The target was chloroplastic plastocyanin from Tetradesmus obliquus.

Target sequence: ANVKLGADSGALVFEPATVTIKAGDSVTWTNNAGFPHNIVFDEDAVPAGVNADALSHDDYLNAPGESYTAKFDTAGEYGYFCEPHQGAGMVGKVIVQ

Starting antibody Fv, with its heavy (HC) and light (LC) chains each numbered sequentially: VH: QVQLQESGPGLVKPSETLSLTCTVSGFISRGYSYHWVRQAPGKGLEWLGVIFRSGNTFYNTPFTSRLTISVDTSKNQFSLKLSSVTAADTAVYYCARFRYDEPGHWGQGTLVTVSS VL: EIVLTQSPDFQSVTPKEKVTITCRASQSVEKNLHWYQQKPDQSPKLLIKHATELDSGIPSRFSGSGSGTDFTLTINSLEAEDAATYYCQQTYDLPATFGQGTKLEIK

The two are predicted to dock like this:
Amino acid sequence: ANVKLGADSGALVFEPATVTIKAGDSVTWTNNAGFPHNIVFDEDAVPAGVNADALSHDDYLNAPGESYTAKFDTAGEYGYFCEPHQGAGMVGKVIVQ
Amino acid sequence: QVQLQESGPGLVKPSETLSLTCTVSGFISRGYSYHWVRQAPGKGLEWLGVIFRSGNTFYNTPFTSRLTISVDTSKNQFSLKLSSVTAADTAVYYCARFRYDEPGHWGQGTLVTVSS
Amino acid sequence: EIVLTQSPDFQSVTPKEKVTITCRASQSVEKNLHWYQQKPDQSPKLLIKHATELDSGIPSRFSGSGSGTDFTLTINSLEAEDAATYYCQQTYDLPATFGQGTKLEIK
């Protein structure tokens, strides 16, 4: 699955905000607009036993086309956000079936 | 019911470094942002910068060369250092914690005076 | 950087009057605009979050409106205790800037 960091319009969002994948699949976030961005998982918003720190990409993505890919093995819902734009409500969800 | 408390010297000499610490009564957590704001006497509020639990920062443009914000998660503290201070840096300094897009809790503020 | 411009800078007001303060953003902040009240020698107190939501414990005479670039704080029936300086702040993008402030004094 593929997620844009910032919409083409410049809106500070993950696009799409929610993705659904199968266990074992990956998500790729690509820097699009409104950078810098990052992808940080909230430990209170991931399935039990999942290491949110290990899934997170704390380092900023600063240039167009920079990307981060993460694999999801455990079924459940994964809540994440962009640190610099959490004030704009830049939040997302990965649903793993 | 989280409380934030600023601490540090109230008097700093010109050209020296202003150093403050904010102690959070709860934990430093990923779903929050940790801010420094100041207010010079008789003036408005000035946003200085933010730090996240990750250690990532963002500084307001006028301060990028002089400001350092740091976090110590083991002590539930975050700190401000402002180098090369002048009288223009005299202000009440506030720390604050925001949750995502929701502003939240402020400390009571501490006056720092820059004087010989 | 998003610049917030408040109007007026200062207003002398009479109790029971309706008071309106505006905040204009240099670009859209959607609804990520917040209002604070600050009395002398006190820290800022959150009144309104997300343009329109009263914070807990704030009297219903306070209200907020707007989205995008134009925002208004209204005090529908001013009380003497409302004499203070009012600030808007946006949290949409960093730096999370403040307006310059609006001081209300009682006549």

Every structure here was predicted, and every binding outcome was computed from those models rather than measured.

The first candidate paired HC F52N with LC N32S. HC Phe52 had rested against the target's Glu83 and Gln86, and LC Asn32 against its Ala88. The pair ranked far worse than the starting design, which remained the reference. HC Asn52 hydrogen-bonded to Glu83 and LC Ser32 to the backbone of target Gly87, but the binder shifted and HC Ser54 lost its own bond to Glu83. The smaller side chains may have removed support that held the loops in place.

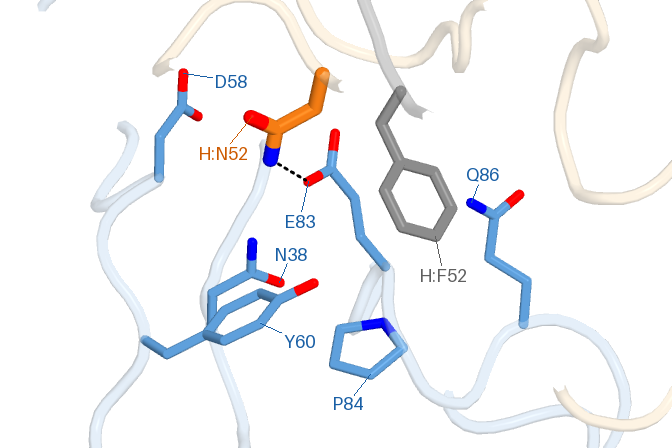
HC F52N near target Glu83 and Gln86, with the old side chain in gray, the new one in orange and target residues in blue. In every panel, a dashed line is a polar contact in that particular model; the text counts only contacts that most of the models share.

Next came HC R30K and HC D101Y. Arg30 had formed salt bridges with target Asp53 and Asp58, while Asp101 had bonded to target Gln86, backbone to backbone. Predicted binding was weaker. Lys30 kept the bridge to Asp53 but not Asp58, perhaps because lysine lacks arginine's broad, forked tip. Tyr101 lay along target Gly87 to Gly89, while HC Arg99 and Tyr100 lost their links to target Asp42, so either mutation could have been responsible.

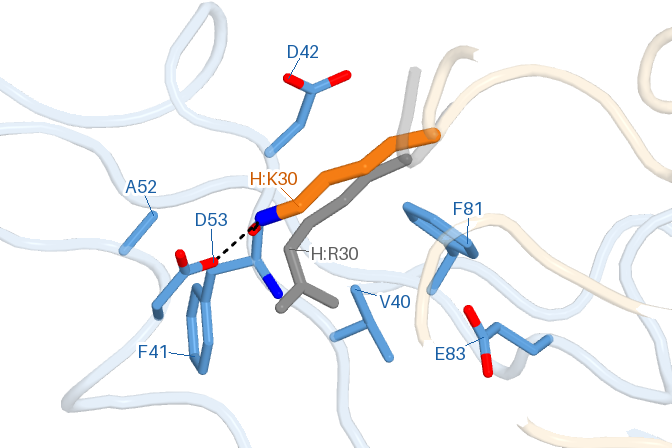
HC R30K beside target Val40, Phe41 and Asp53.

Another candidate combined HC D101F with LC Y92I. The aspartate had sat against target Gly87 and Gly89, and the tyrosine against target Leu12 and Ala88. This one ranked better and became the reference. HC Phe101 leaned on target Gln86 and Gly87, LC Ile92 made a backbone hydrogen bond with Ala88, and LC Asn32 gained a bond to Gly87. A closer fit to this glycine-rich stretch, or less negative charge facing an acidic target, could explain the gain.

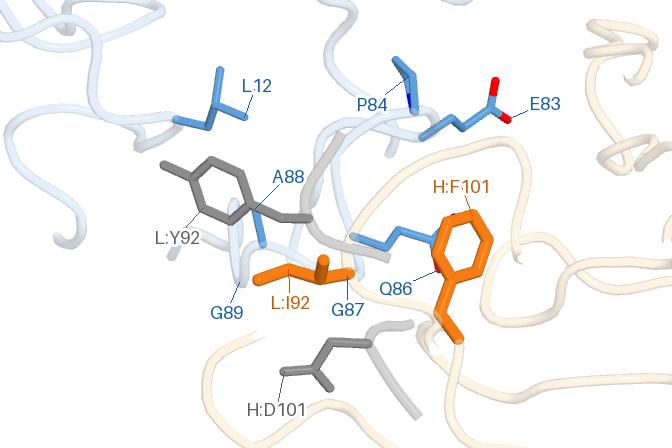
HC D101F and LC Y92I around target Leu12 and Gln86 to Gly89.

HC F101R and LC I92Y then replaced the phenylalanine on target Gln86 and Gly87 and the isoleucine on target Ala88. The candidate ranked lower. LC Tyr92 reached target Leu12 again, but HC Arg101 found no stable partner, and the binder moved, drawing HC Arg30 away from target Glu43. Simply adding positive charge was apparently not enough, even against an acidic protein.

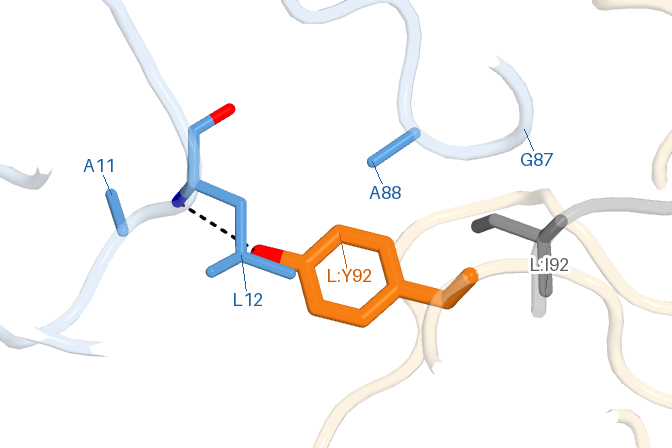
LC I92Y beside target Leu12 and Ala88.

A broader candidate carried HC R99K, HC F101E, LC T91I and LC I92Y. HC Arg99 had paired with target Asp42 and LC Thr91 had grazed target Gly87, while HC Phe101 and LC Ile92 had covered Gln86 to Ala88. The set was predicted to be tolerated, and the reference stayed. Neither HC Lys99 nor HC Glu101 held a lasting contact, but in a shifted pose the backbones of HC Gly31 and Ser33 bonded to target Gln86, possibly offsetting the losses.

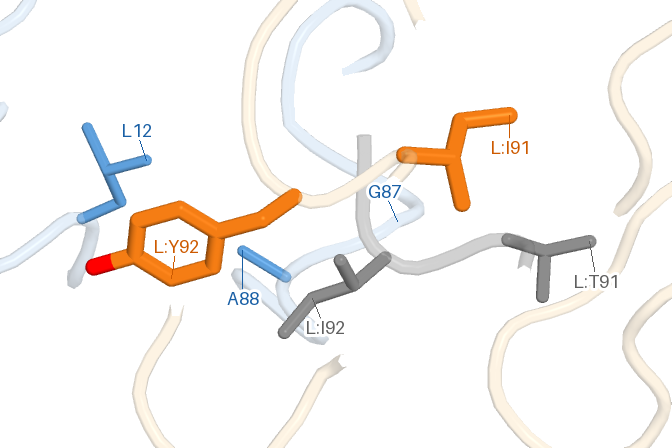
LC I92Y and LC T91I near target Leu12, Gly87 and Ala88.

LC N32T and LC I92Y changed only the light chain, where Asn32 had bonded to the backbone of target Gly87 and Ile92 to that of Ala88. Together they ranked worse. Thr32 preserved its bond, whereas Tyr92 touched Ala88 without one, and HC Asn56 no longer rested on target Tyr60. Those small losses may have mattered, though they did not single out either mutation.

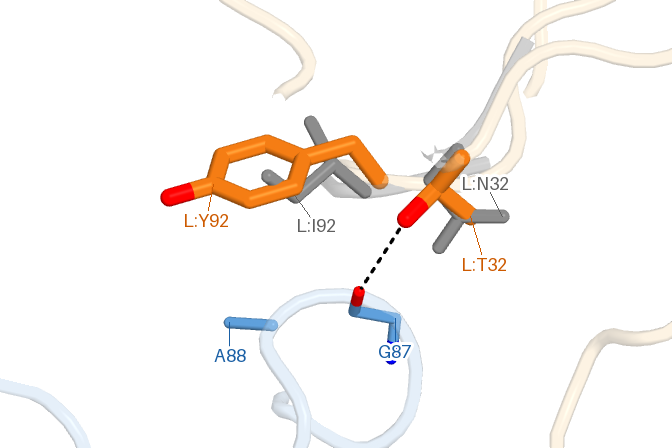
LC I92Y and LC N32T next to target Gly87 and Ala88.

The following candidate made HC R99K, HC F101D and LC I92Y, altering the arginine paired with target Asp42 and restoring the starting residues along target Gln86 to Ala88. The combination was predicted to be damaging. The binder slid, leaving HC Lys99 only brushing Gln86 and HC Asp101 without a steady partner. Renewed contact between LC Tyr92 and target Leu12 seemingly could not make up for the lost salt bridge and packing.

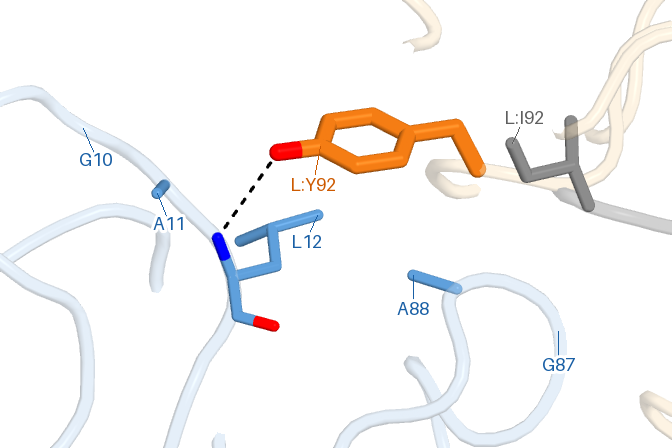
LC I92Y with target Ala11, Leu12 and Ala88.

HC F98Q was tried alongside HC F101R and LC I92Y. Phe98 had made no consistent contact, whereas the other two positions had lined target Gln86 to Ala88. Predicted binding came out weaker. In a displaced pose, HC Gln98 skimmed Gly87 and HC Arg101 bonded to Gln86 through its backbone, while HC Arg30 lost its hold on target Glu43. Adding glutamine thus failed to rescue a pair that had already ranked lower.

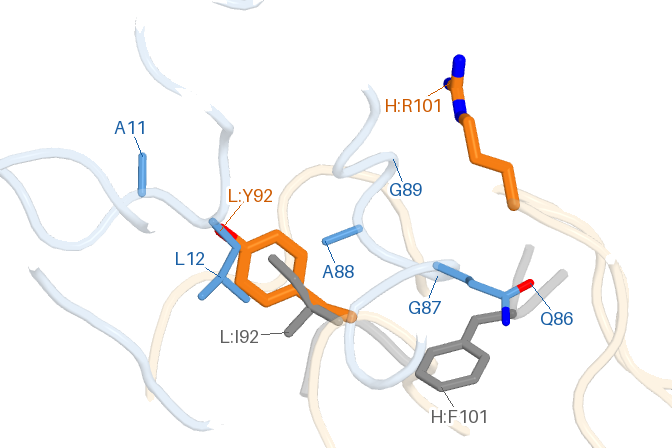
HC F101R and LC I92Y near target Leu12 and Gln86 to Gly89, with the old binder laid onto the new pose.

HC F101E, LC T91I and LC I92Y revisited the phenylalanine, threonine and isoleucine facing target Gln86 to Ala88. This candidate ranked lower than the reference. HC Glu101 bonded to the Gln86 backbone and LC Ile91 pressed against Gly87, but HC Arg30 again let go of target Glu43. The same mutations had been tolerated when HC R99K accompanied them, suggesting that lysine helped in that setting.

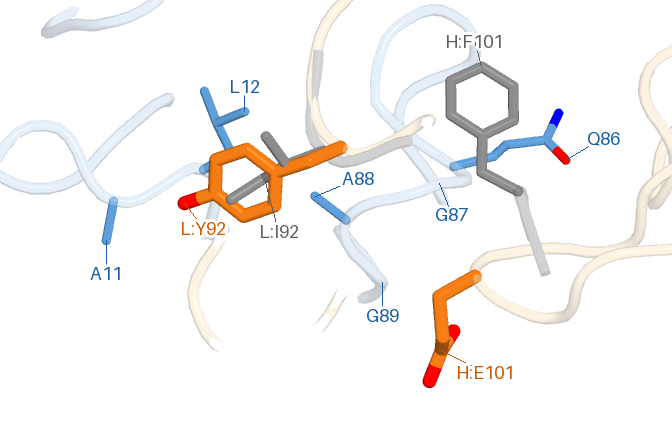
HC F101E and LC I92Y beside target Leu12, Gln86 and Ala88, with the old binder overlaid on the new pose.

Then came HC F101G, LC N32S and LC I92Y. The phenylalanine had covered target Gln86 and Gly87, and the two LC residues had bonded to the backbone of Gly87 and Ala88. The result ranked worse. LC Ser32 kept the Gly87 bond, but HC Gly101 hardly reached the target and the pose moved. Trading a ring for glycine probably cost packing and loosened the loop, though its effect was not isolated.

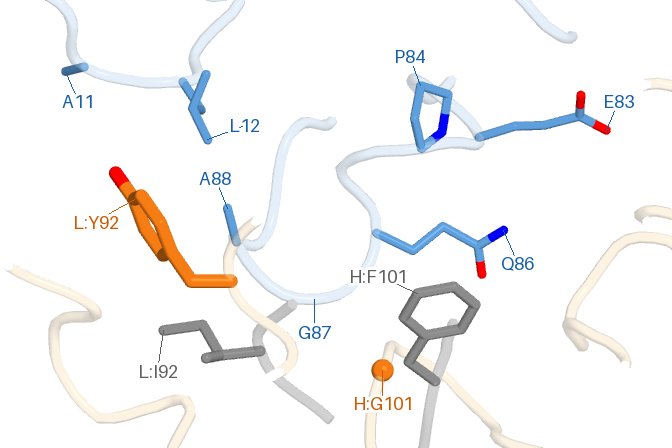
LC I92Y and HC F101G around target Leu12, Gln86, Gly87 and Ala88.

A heavy-chain candidate combined S54N, Y100L and F101H. Ser54 had bonded to target Glu83, Tyr100 had bonded to target Asp42 while touching Phe81 and Val91, and Phe101 had lain on target Gln86 and Gly87. Predicted binding was far weaker. Asn54 bonded to target Asp58 as well as Glu83, but Leu100 gave up Asp42 and Phe81, and His101 only grazed target Gly89. Losing the large aromatic side chains likely outweighed the added polar contact.

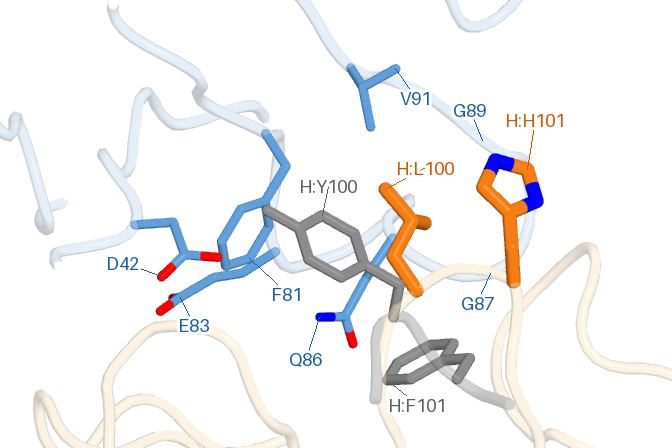
HC Y100L and HC F101H among target Asp42, Phe81, Gln86 and Val91.

HC F58I, HC P103G and HC G104F arrived together with LC I92Y. None of these HC positions had steadily touched the target, while LC Ile92 had held target Ala88. The set was predicted to be advantageous, and all four mutations passed into the new reference.

HC Ile58 now met target Pro84, and LC Tyr92 spanned Leu12 and Ala88. HC Gly103 and Phe104 stayed off the target, yet HC Gly31, Ser33 and Phe98 all engaged target Gln86 as HC Tyr100 left Asp42 and Phe81. The mutations at 103 and 104 may have reshaped the CDR-H3 loop from its base. Tyrosine at LC 92, present in many lower-ranking candidates, was evidently compatible with a gain.

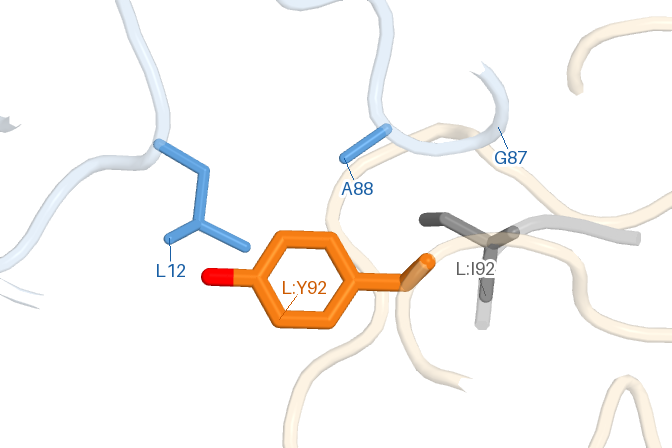
LC I92Y facing target Leu12, Gly87 and Ala88.

From there, a candidate introduced HC G31K, N56L and I58F. Gly31 had bonded to target Gln86, Asn56 to target Glu83 and the Asp58 backbone, and Ile58 had touched target Pro84. The ranking was essentially unchanged, so the reference stood. Lys31 formed a salt bridge with target Asp44, Leu56 kept only the packing against target Tyr60, and Phe58 reached target Pro36. The new charge pair may have balanced the hydrogen bonds that leucine could not make.

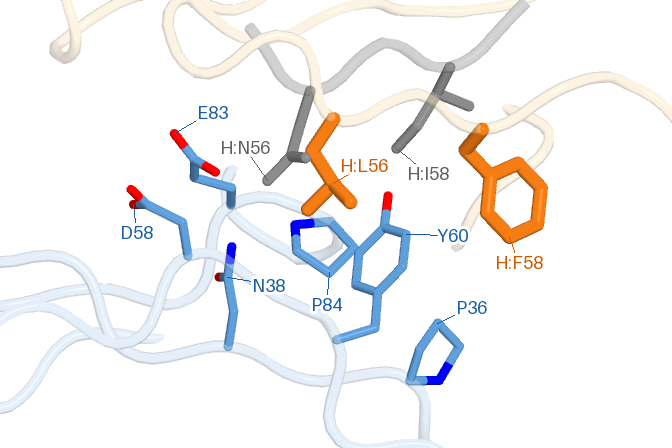
HC N56L and HC I58F near target Pro36, Tyr60 and Pro84.

HC S33G, R99K and Y100F each trimmed a side chain. Ser33 had bonded to target Gln86, Arg99 had paired with target Asp42, and Tyr100 had lain along target Gly87 to Gly89. This candidate ranked slightly higher and took over as the reference. Gly33 only brushed Gln86, Lys99 retained the salt bridge, and Phe100 added packing and a backbone bond to Gln86. The tyrosine's hydroxyl was plausibly dispensable now that this residue no longer bonded to Asp42, although the small gain belonged to the trio.

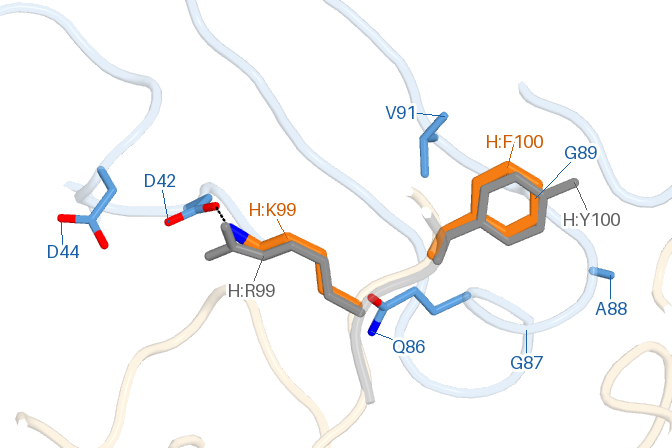
HC Y100F and HC R99K beside target Asp42 and Gln86 to Gly89.

The neighbouring mutations HC R30T and G31K followed. Arg30 had touched target Val40 and Glu43 and bridged Asp53 and Asp58, while Gly31 had sat lightly near target Asp42. The pair ranked worse. Thr30 bonded only to Glu43, and although Lys31 reached target Asp44, HC Arg53 and Lys99 lost their salt bridges. Since Lys31 had appeared in a tolerated candidate, removing arginine from the acidic patch seemed the likelier cause.

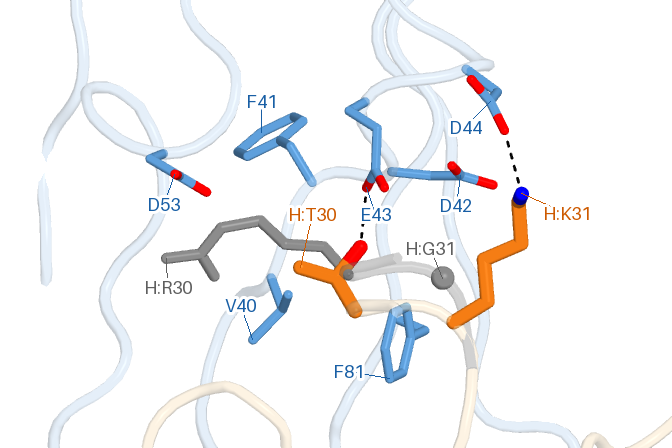
HC R30T and HC G31K facing target Asp42, Glu43, Asp44 and Asp53.

HC G31M and F100L replaced a glycine that had skimmed target Asp42 and Phe81 and a ring that had covered target Gln86 to Gly89. They were predicted to be severely damaging. Met31 settled against Asp42 and Phe81, but Leu100 touched only Gln86, and the contacts of HC Arg30 rearranged. Leucine probably covered the exposed backbone less well than a flat ring, and methionine may have crowded its neighbour.

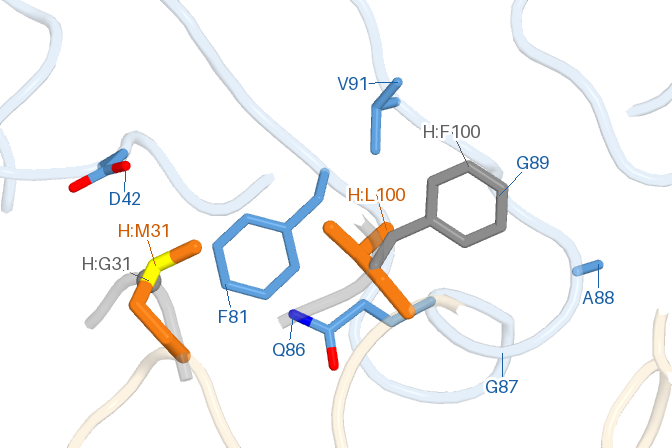
HC F100L and HC G31M near target Asp42, Phe81 and Gln86 to Gly89.

Another pairing was HC F100Q with LC L94M, changing the same ring on target Gln86 to Gly89 and a leucine in slight contact with target Pro84. Predicted binding stayed about level, and the reference was kept. HC Gln100 hydrogen-bonded to Gln86 and touched target Val91, while LC Met94 remained at the margin. The backbones of HC Gly31 and Gly33 also bonded to Gln86, suggesting that polar contacts could stand in for the ring.

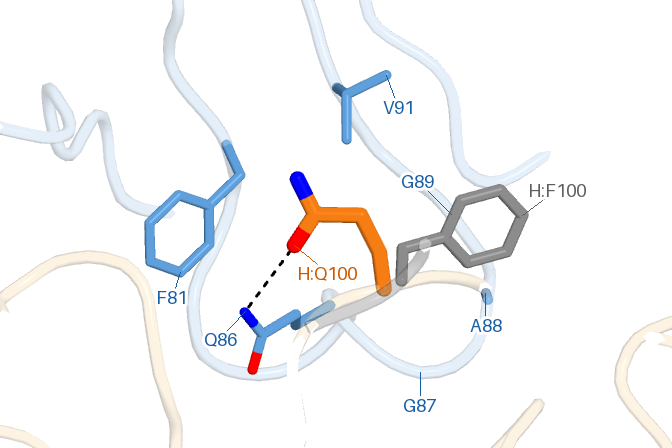
HC F100Q beside target Gln86 and Val91.

HC R30Y and F52K exchanged the arginine bridging target Asp53 and Asp58 and the phenylalanine resting on target Phe81 and Glu83. This candidate ranked far lower. The binder adopted a different pose, with Tyr30 against Asp58 and Lys52 forming salt bridges to Asp58 and Glu83. Those new charge pairs apparently could not replace the anchoring that the original residues had supplied.

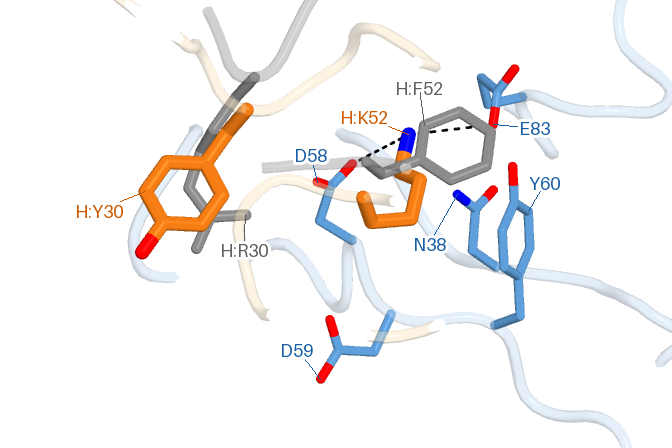
HC R30Y and HC F52K near target Asp58, Tyr60 and Glu83, with the old binder superimposed on the new pose.

A further candidate carried HC R30H, G33S and F98L. Arg30 had held target Asp53 and Asp58, Gly33 had grazed target Gln86, and Phe98 had pressed on Gln86 and Gly87. Predicted binding was much weaker. His30 and Leu98 made only glancing contacts, Ser33 added little, and HC Arg53 lost its salt bridges as the pose shifted. Histidine, shorter and mostly neutral, was probably a poor substitute in the acidic patch, though the smaller residue at 98 may have contributed.

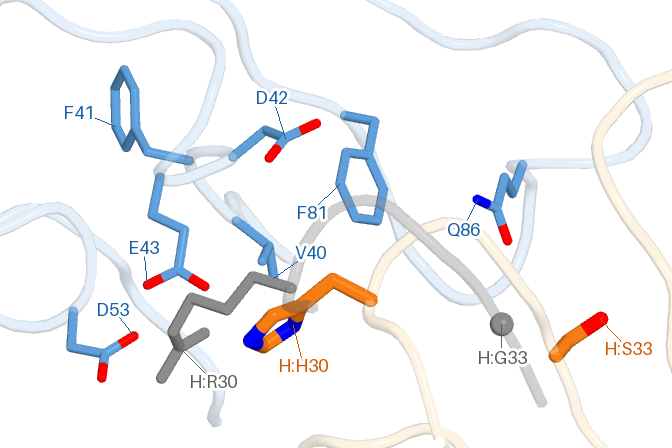
HC R30H and HC G33S among target Val40, Asp53, Phe81 and Gln86.

The best design overall was the reference established by HC S33G, R99K and Y100F. It also carried HC F58I, D101F, P103G and G104F, with the light chain back at its starting sequence. It ranked far better than the start, and its interface was predicted with confidence.

Final sequences: VH: QVQLQESGPGLVKPSETLSLTCTVSGFISRGYGYHWVRQAPGKGLEWLGVIFRSGNTIYNTPFTSRLTISVDTSKNQFSLKLSSVTAADTAVYYCARFKFFEGFHWGQGTLVTVSS VL: EIVLTQSPDFQSVTPKEKVTITCRASQSVEKNLHWYQQKPDQSPKLLIKHATELDSGIPSRFSGSGSGTDFTLTINSLEAEDAATYYCQQTYDLPATFGQGTKLEIK

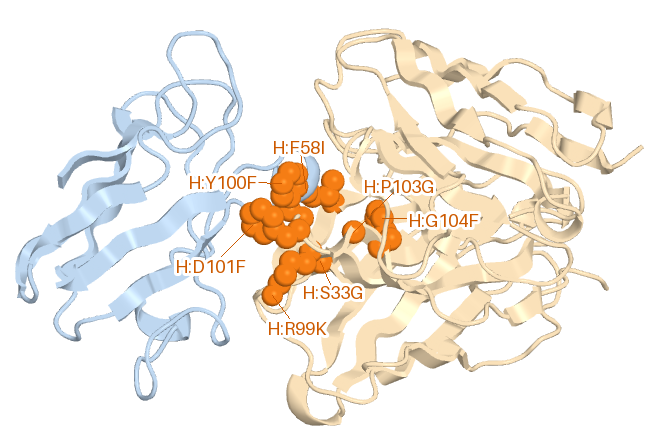
The whole final complex, with the target in pale blue, the binder in pale orange and side chains that differ from the start as orange spheres.

Against this plastocyanin, the predictions favored positive side chains placed where they could reach particular acids: HC Arg30 at target Asp53 and Asp58, HC Arg53 at target Glu43 and Asp53, and lysine or arginine at HC 99 for target Asp42. Nearby, HC Phe52 supplied a ring against target Phe81 and Glu83, the small polar HC Ser54 and Asn56 bonded to Glu83, and HC Ile58 offered a nonpolar surface to target Pro84.

Along the target's Gln86 to Val91 stretch, the models favored aromatic packing and backbone hydrogen bonds. These came from phenylalanines at HC 98, 100 and 101, supported by LC Asn32, Thr91 and Tyr92. Glutamine at HC 100 appeared a workable alternative, and HC Gly103 and Phe104 accompanied a gain without touching the target.

The changes to avoid, according to the predictions, were replacing HC Arg30 or Phe52 and putting leucine at HC 100, while no candidate that introduced a charge at HC 101 outranked its reference. Because the mutations came in groups, these were patterns across candidates rather than proven single effects. The higher-ranking designs kept their hold on the acidic patch while adjusting the fit around target Gln86 and Gly87.